# Minibinder mutations against GmuF

The target is the putative mannose-6-phosphate isomerase GmuF from Actinomycetes.

Target sequence: MGPQWMPVAVMDHFYRGGAAIAALRGGPVRCERSPEEWLASVTPRFGTTSDGLSRMADGTLLRDAVAADPPAWLGQDHLARFGPQPELLVKLLDAGERLPVHLHPDRPFAERHLSCGHGKTEAWVVLDASEDTTAHLGFSVPVGRTELAGLVERQDTGGLLARMHEIPLRRGDTVVVPAGVPHVLGAGAFVLEVQEPTDFSILLDWDGYALDGPREGHLGLGFDVALEAVRRTPLSAEEVAALRVPAALSAEPAEQPRPLLSPEAAPFFRADLLRAPEASSTEIPVGYGVLVVLDGFGALADSGGEMHALARGDVVALPYSAGHLRLSGGATAVLCRPPEPADPGAPDAGAPSTTAPT

Starting minibinder: SKADRRTRAERREWRRFRRRMRRELRELARRAGSGRPRRTVDFAIEALLDYAVNFEDDRDEARRKLRKQLRKFLAR

This is the structural model for those sequences.
Amino acid sequence: MGPQWMPVAVMDHFYRGGAAIAALRGGPVRCERSPEEWLASVTPRFGTTSDGLSRMADGTLLRDAVAADPPAWLGQDHLARFGPQPELLVKLLDAGERLPVHLHPDRPFAERHLSCGHGKTEAWVVLDASEDTTAHLGFSVPVGRTELAGLVERQDTGGLLARMHEIPLRRGDTVVVPAGVPHVLGAGAFVLEVQEPTDFSILLDWDGYALDGPREGHLGLGFDVALEAVRRTPLSAEEVAALRVPAALSAEPAEQPRPLLSPEAAPFFRADLLRAPEASSTEIPVGYGVLVVLDGFGALADSGGEMHALARGDVVALPYSAGHLRLSGGATAVLCRPPEPADPGAPDAGAPSTTAPT
Amino acid sequence: SKADRRTRAERREWRRFRRRMRRELRELARRAGSGRPRRTVDFAIEALLDYAVNFEDDRDEARRKLRKQLRKFLAR
Repeated sequence: MGPQWMPVAVMDHFYRGGAAIAALRGGPVRCERSPEEWLASVTPRFGTTSDGLSRMADGTLLRDAVAADPPAWLGQDHLARFGPQPELLVKLLDAGERLPVHLHPDRPFAERHLSCGHGKTEAWVVLDASEDTTAHLGFSVPVGRTELAGLVERQDTGGLLARMHEIPLRRGDTVVVPAGVPHVLGAGAFVLEVQEPTDFSILLDWDGYALDGPREGHLGLGFDVALEAVRRTPLSAEEVAALRVPAALSAEPAEQPRPLLSPEAAPFFRADLLRAPEASSTEIPVGYGVLVVLDGFGALADSGGEMHALARGDVVALPYSAGHLRLSGGATAVLCRPPEPADPGAPDAGAPSTTAPT
Repeated sequence: SKADRRTRAERREWRRFRRRMRRELRELARRAGSGRPRRTVDFAIEALLDYAVNFEDDRDEARRKLRKQLRKFLAR
């Protein structure tokens, strides 16, 4: 089984998007609240059975294809370590407005309260940003439990933001966002988001958005329980810097993939730059992944000499059975993969999530 | 790349092959049609030709692959 080109599947959400997904992927600009595309997703939207699941070009759900032949899609080392799940969710996210201050549960919290073996650590690869676009990442001062509850109860957005690190976002940067860490993606950011395979968010503000935050902002747990997921201890400036890689997409062409993310991401996922030197190629090691072509034109070839044209906006699911591949030509791409099966920090196989609470 | 190991005569043959294939692939694209801009299709053709010239040994097999893959690209 070879590489699989994924059709465009933009999704509705509660915040405004823009034109960036259509500009990359092709097709018309969707409605105002269509800010995300889930790429090669086998993860349903929280509270649903099928929203957010990707279809292959023949109409088959990717989830069903992986379930029908896990060794072909994932390989034996992945199966032994993680079980028959891809361990990955990749998105395009076009922030037409500031997203709420929010965080995601870590694995211990999700196991305890959500019957799920995964939290939601994530990372951003900044594909584009306005000159003054920022993010907020973690508290910069200690925030007490009662203090946090009060800020949320009052919807004191200014108070939340004032207690957080504000960082600039520039095209080509990457940022790792650990589970539990409050964060904000600012207006004007267009990112490739690589994450653990869950759709968990706990909202700390919601005034002015098209959602019912008091009902929807706590994963059905109530805020008394949900706020226990928040990291209230501050990040130091050094800790924030360790999560960031400035201008990671500007790296020189190479014959090997170049890591884009801080090593902090290694237990959860990988994202690597592919950019071939002239008249050469970048090697793609065997393994499941999602290839996102950001710019230019190139070719994807297997060891048997089968080749495929690549163009800006292509999203390609790579099964393990596609084998060792090579990217050549003038394309710039990001290869998103689950953690290395041998990574000692990666989570072991958990029971599949059977359902989200209904 | 395999191109790096070629003789002077082989390089001439691959240049002739590239020119012939460019014409052939552009004609194939015109007949098949595409919703994509002509410039985009031309760049994809050059990317496929770059691969063939740099990494293929057999021009007849390369021709077959190039035609197949351009059709797949156009259908996407």

All structures and effects on binding described here are computed predictions, not laboratory measurements.

## Helix 2 and the contacts along helix 3

Round 1 introduces T40D and N54L in binder helix 2. The variant's predicted affinity is higher than that of the starting design. Position 40 still rests against target F297 and position 54 against target A279, while binder F55 gains a contact with target R326 and binder E56 with target M307. Leucine plausibly suits the nonpolar alanine better than asparagine does, but the two mutations cannot be credited separately. Both are kept, and this variant becomes the reference, the best design so far.

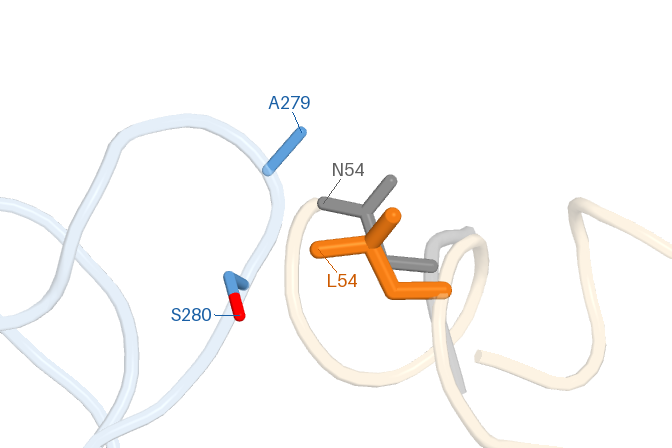
N54L beside target A279 and S280, with the old side chain in gray, the new one in orange and target residues in blue. These views use one predicted model apiece and draw its polar contacts as dashes; the text goes by what most predictions agree on, which may be fewer bonds.

Round 2 combines F55D in helix 2, K68Q in helix 3 and R76A at the C-terminus. For predicted binding, this is a large step backward, and the binder can no longer be placed reliably. In the reference, F55 lies against target S281 and R326, K68 forms a salt bridge with target E306, and R76 touches target W5 while hydrogen bonding to the backbone of target A309. Giving up all three side chains probably removes too much support.

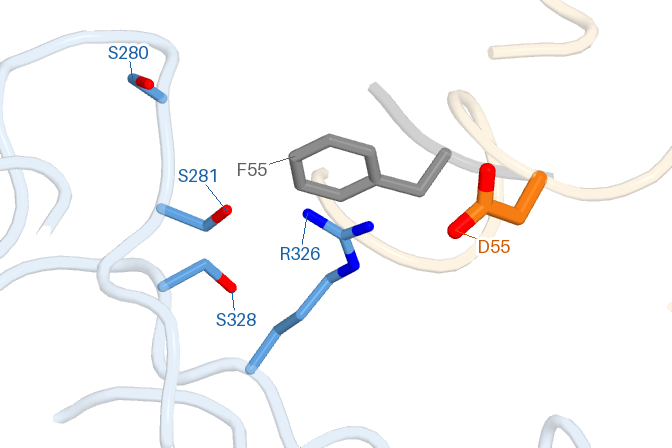
F55D near target S280, S281, R326 and S328.

Round 3 tests K68T alone, and the modelled complex is about as stable as before. The salt bridge to target E306 disappears, and threonine finds no lasting partner. The ion pair apparently adds little, as is common where water competes for the charges. The reference keeps K68.

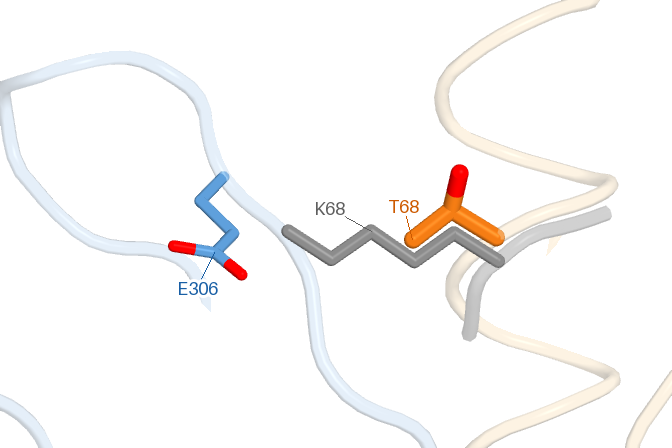
K68T opposite target E306.

## Helix 2 along the target's strands and loop

Round 4 brings A44E, Y51W and K68Y, which together are predicted to weaken binding severely. No dependable bound arrangement emerges. In the reference, A44 only grazes target F297, and Y51 lies across target A299, A301 and M307. Tryptophan may be too bulky there, and glutamate may be unwelcome beside the phenyl ring. Losing the K68 salt bridge is a less likely cause, given round 3, although tyrosine could bring problems of its own.

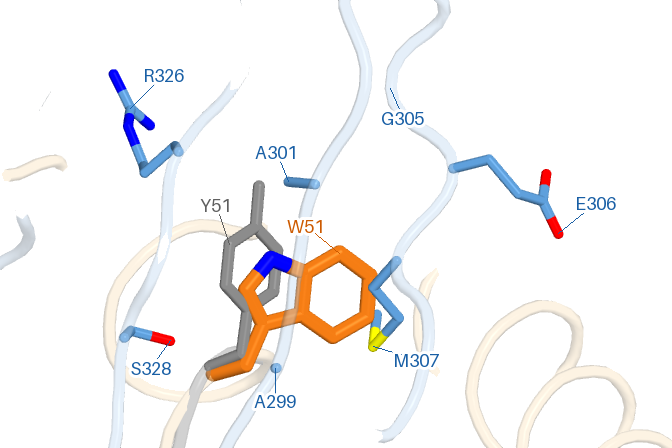
Y51W, laid onto the reference pose, near target A299, A301 and M307.

Round 5 pairs L54P with F55I at the end of helix 2. The predicted outcome is a large loss of affinity, with the binder's placement left uncertain. The replaced residues cover target A279, S281 and R326. Proline lacks the backbone NH used in helical hydrogen bonds, and isoleucine lacks a flat ring, so either could upset this patch.

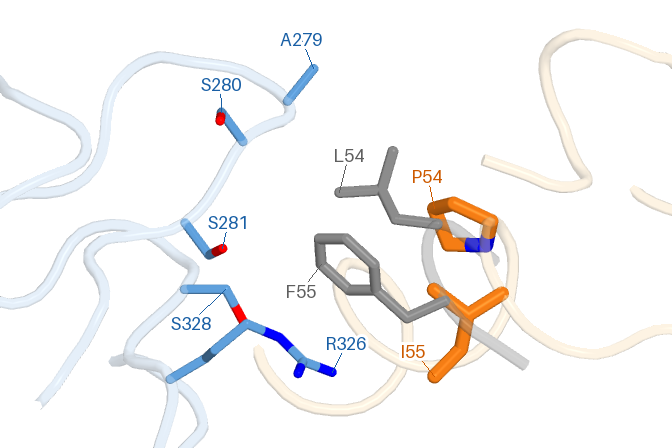
L54P and F55I beside target A279, S280, S281 and R326.

Round 6 joins the loop mutation R36I to Y51M and F55E, making for a worse predicted binder. Position 36 loses its marginal contact with target A311. M51 retains the tyrosine's partners and also reaches target L300, L327 and S328, while E55 forms a salt bridge with target R326.

Other contacts shift too: binder R76 leaves target W5 and pairs with target D314, binder F73 trades target A311 for F297, and binder Q69 loses its hydrogen bond to target H308. The new interactions may not repay the loss of two aromatic rings, though no single mutation can be blamed. The reference stands.

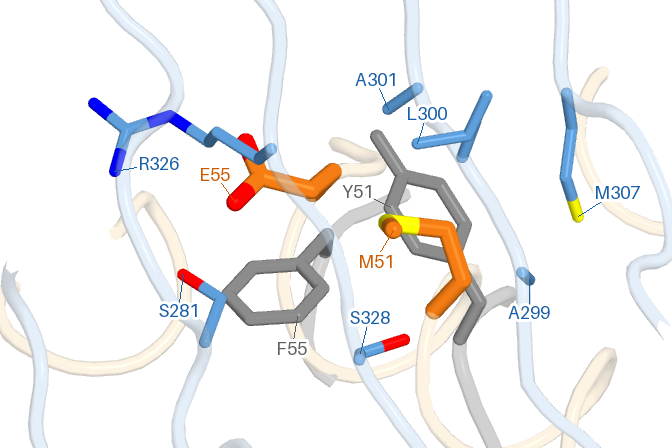
Y51M and F55E among target A299, L300, A301, M307, R326 and S328.

Round 7 makes D40I, A52S and L54K, all in helix 2. Computed affinity is far lower than the reference's, and the model settles on no reliable complex. Beforehand, D40 meets target F297, A52 skims target M307 and L54 covers target A279. Both positions changed in round 1 change again, perhaps undoing that gain, and serine adds a polar group near a methionine.

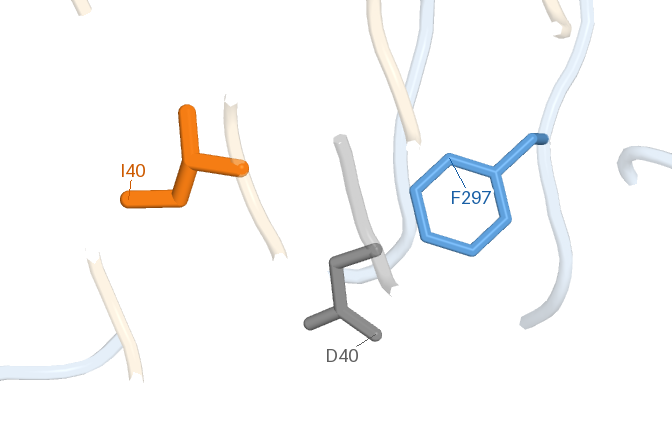
D40I, laid onto the reference pose, next to target F297.

## Around target M307 and F297

Round 8 combines E56I, in the loop after helix 2, with K65R in helix 3. In terms of predicted binding, it is a step backward. Both original residues lean on target M307. I56 hardly reaches it, and R65 packs against target G305 instead, keeping the hydrogen bond to that residue's backbone. Poorer coverage of the methionine is a plausible cause, and neither mutation is kept.

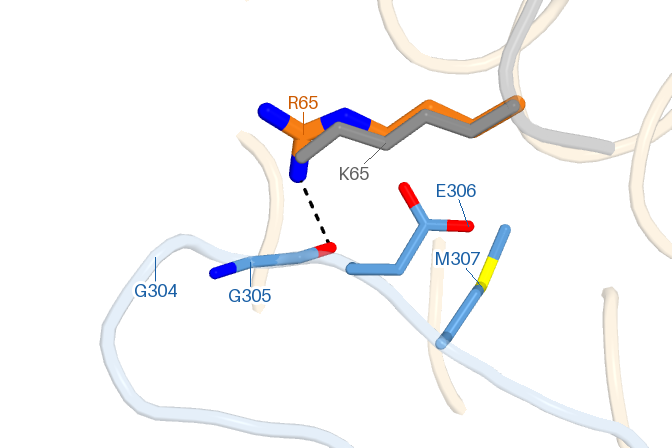
K65R beside target G304, G305, E306 and M307.

Round 9 tests F43G in helix 2. Following this mutation, the complex is predicted to be more stable. The phenylalanine sits against target F297, whereas glycine scarcely touches it, so the contacts do not explain the gain. Binder E56 also loses its contact with target M307. One possibility is that removing bulk lets the helix settle more comfortably. G43 joins the reference.

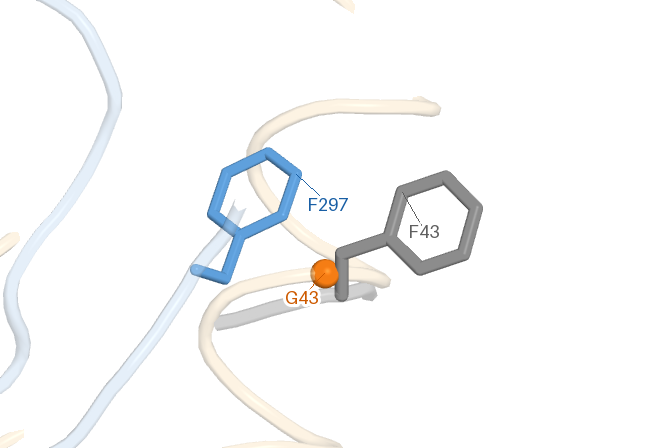
F43G next to target F297.

## The binder's C-terminus and target W5

Round 10 tries R76V, which is predicted to weaken binding greatly. Arginine lies against target W5 and hydrogen bonds to the backbone of target A309; valine holds no consistent contact. Binder F55 also loses touch with target R326. The short, nonpolar side chain seems unable to tether this end of the binder, and R76 stays.

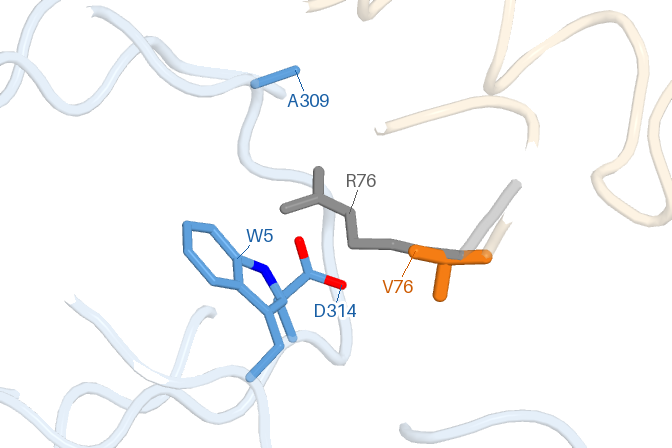
R76V near target W5, A309 and D314.

Round 11 couples R39Y in helix 2 with R76W. The prediction is a large loss of affinity. Y39 rests on target F297, which the arginine only brushed. W76 contacts target W5 and A57 but lacks the hydrogen bond to target A309, and binder K65 slips off target M307. Together with round 10, this suggests that nonpolar packing cannot replace arginine at position 76, although R39Y may share the blame. Both mutations are dropped.

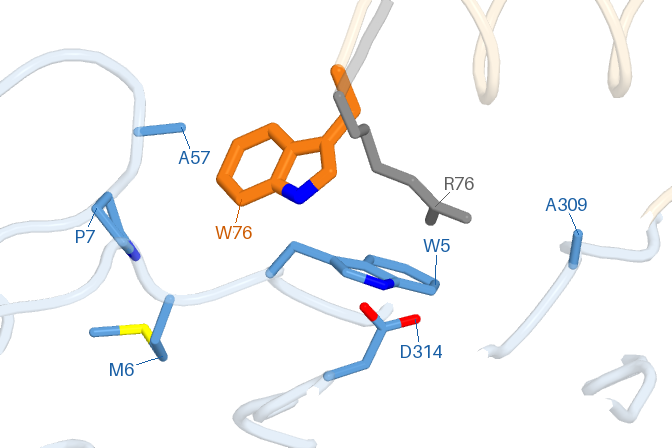
R76W among target W5, A57, A309 and D314.

## The target strands from A299 to A309

Round 12 introduces Y51D alone, giving a far worse predicted binder. The model finds no trustworthy way to dock it. Tyrosine spreads its ring over target A299, A301 and M307, whereas aspartate would cover less of this nonpolar patch and bring a charge that is costly to bury. The reference keeps Y51.

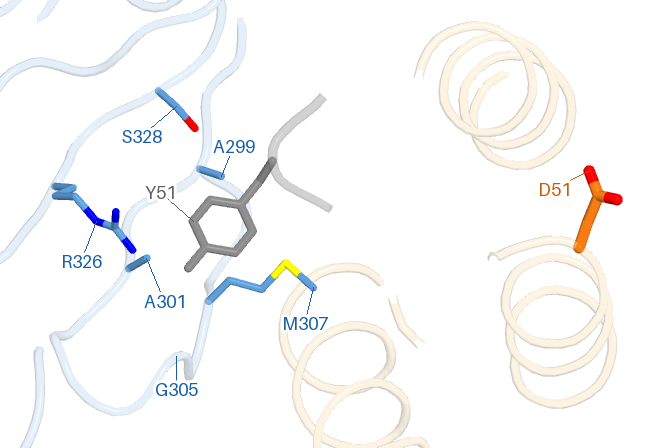
Y51D, laid onto the reference pose, facing target A299, A301 and M307.

Round 13 combines R39A, K68R and Q69S. Predicted affinity rises above the reference's. Position 39 remains at the fringe of target F297, and R68 preserves the salt bridge to target E306. S69 still touches target M307 and hydrogen bonds to its backbone, but gives up glutamine's hydrogen bonds to target E306 and H308. Binder E56 regains contact with target M307. A smaller residue at 69 may let helix 3 fit the strand better, though its share of the gain is not isolated. All three mutations enter the reference.

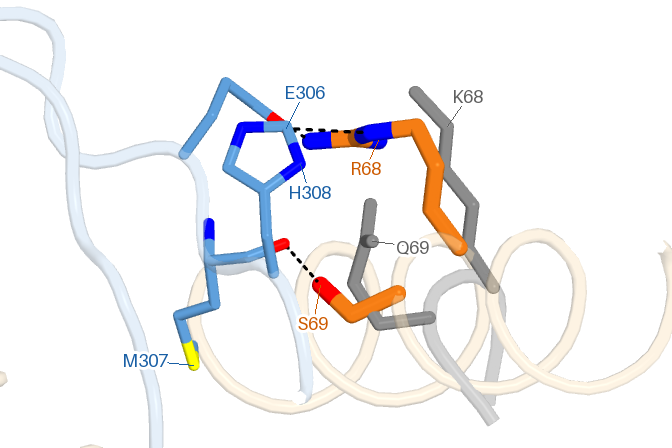
Q69S and K68R opposite target E306, M307 and H308.

Round 14 makes the reversion R68K, which is neither a clear gain nor a clear loss for predicted binding. Lysine forms the same salt bridge with target E306. The gain in round 13 therefore probably comes from R39A, Q69S or both. The reference retains R68.

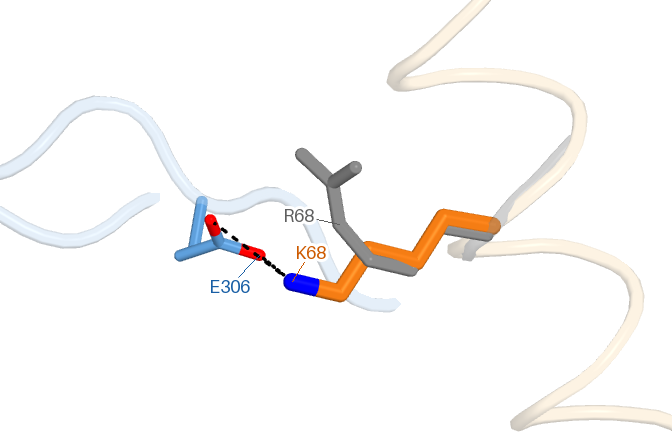
R68K opposite target E306.

Round 15 pairs G43L with the reversion S69Q. The resulting complex is modelled as less stable. L43 and its neighbour A44 now press on target F297, and binder F73 reaches target A311. Q69 hydrogen bonds to target E306 and H308, but serine's bond to the backbone of target M307 is lost. The result fits a preference for small residues at 43 and 69, as rounds 9 and 13 suggest, without separating the two. Neither mutation is kept.

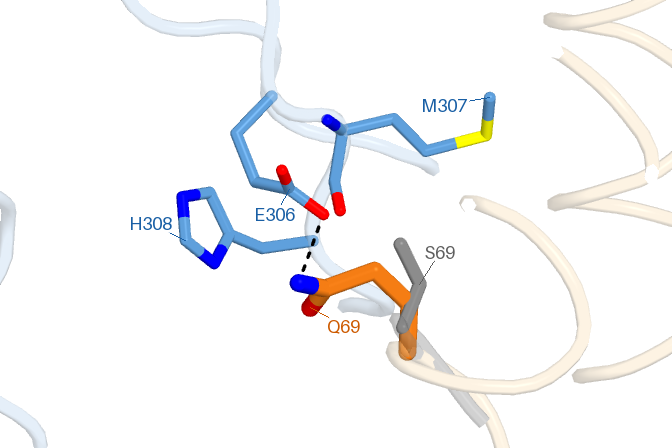
S69Q beside target E306, M307 and H308.

Round 16 brings L48E in helix 2 with K65I and F73W in helix 3, a set predicted to weaken binding sharply. No reliable placement remains. In the reference, L48 sits on target M307 and A309, F73 also meets A309, and K65 touches M307 while hydrogen bonding to the backbone of target G305. A buried charge, a lost hydrogen bond donor and an oversized ring could each contribute. The reference is unchanged.

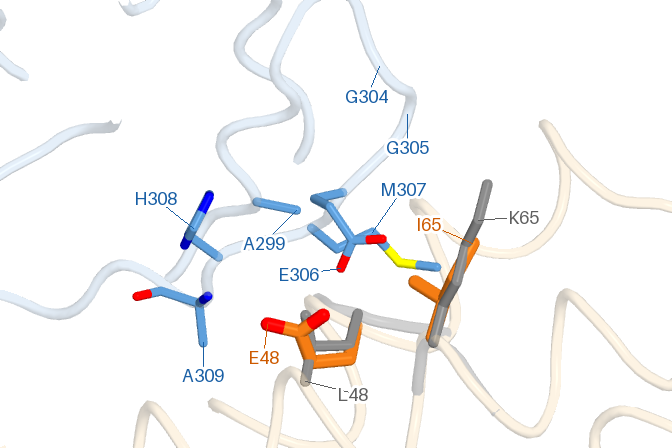
L48E and K65I, laid onto the reference pose, near target G305, M307 and A309.

## The whole interface

The best design is the one from round 13, carrying R39A, T40D, F43G, N54L, K68R and Q69S. It is predicted to bind far better than the start, and its interface is modelled with confidence.

Final sequence: SKADRRTRAERREWRRFRRRMRRELRELARRAGSGRPRADVDGAIEALLDYAVLFEDDRDEARRKLRRSLRKFLAR

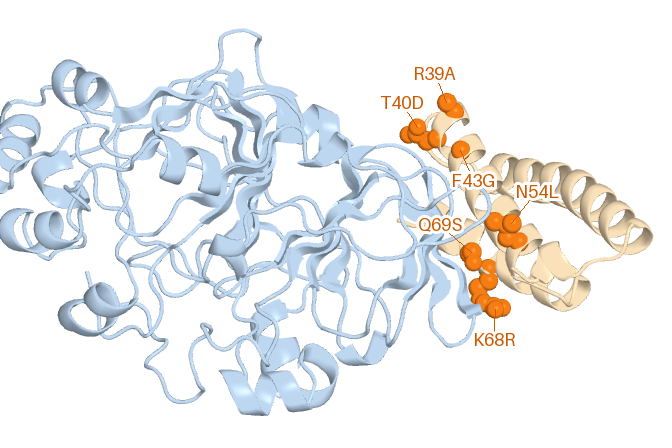
The final complex, with the target in pale blue, the binder in pale orange and side chains that differ from the start as orange spheres.

The predictions favor a binder that covers the target's nonpolar strand surface around M307 and also reaches target W5. Single mutations give the clearest support to binder Y51, with its ring over target A299, A301 and M307, and to binder R76, which combines reach, packing and a hydrogen bond to the target backbone. Nonpolar binder residues A47, L48, L66 and F73 extend the patch, L54 and F55 cover the target loop at A279 to S281, and K65 bonds to target G305. Binder D40 sits by target F297. Evidence for these comes only from contacts or combined mutations.

Small side chains appear preferable at binder position 43, where glycine is favored, and more tentatively at 69, where serine still reaches the target backbone. Position 68 is tolerant: lysine performs about like arginine or threonine.

The predictions argue against aspartate at 51, nonpolar replacements for R76 and, less certainly, proline in helix 2 or new charges at 44, 48, 54 and 55. Extra contacts alone are a poor guide, since several variants gain them and still lose predicted affinity.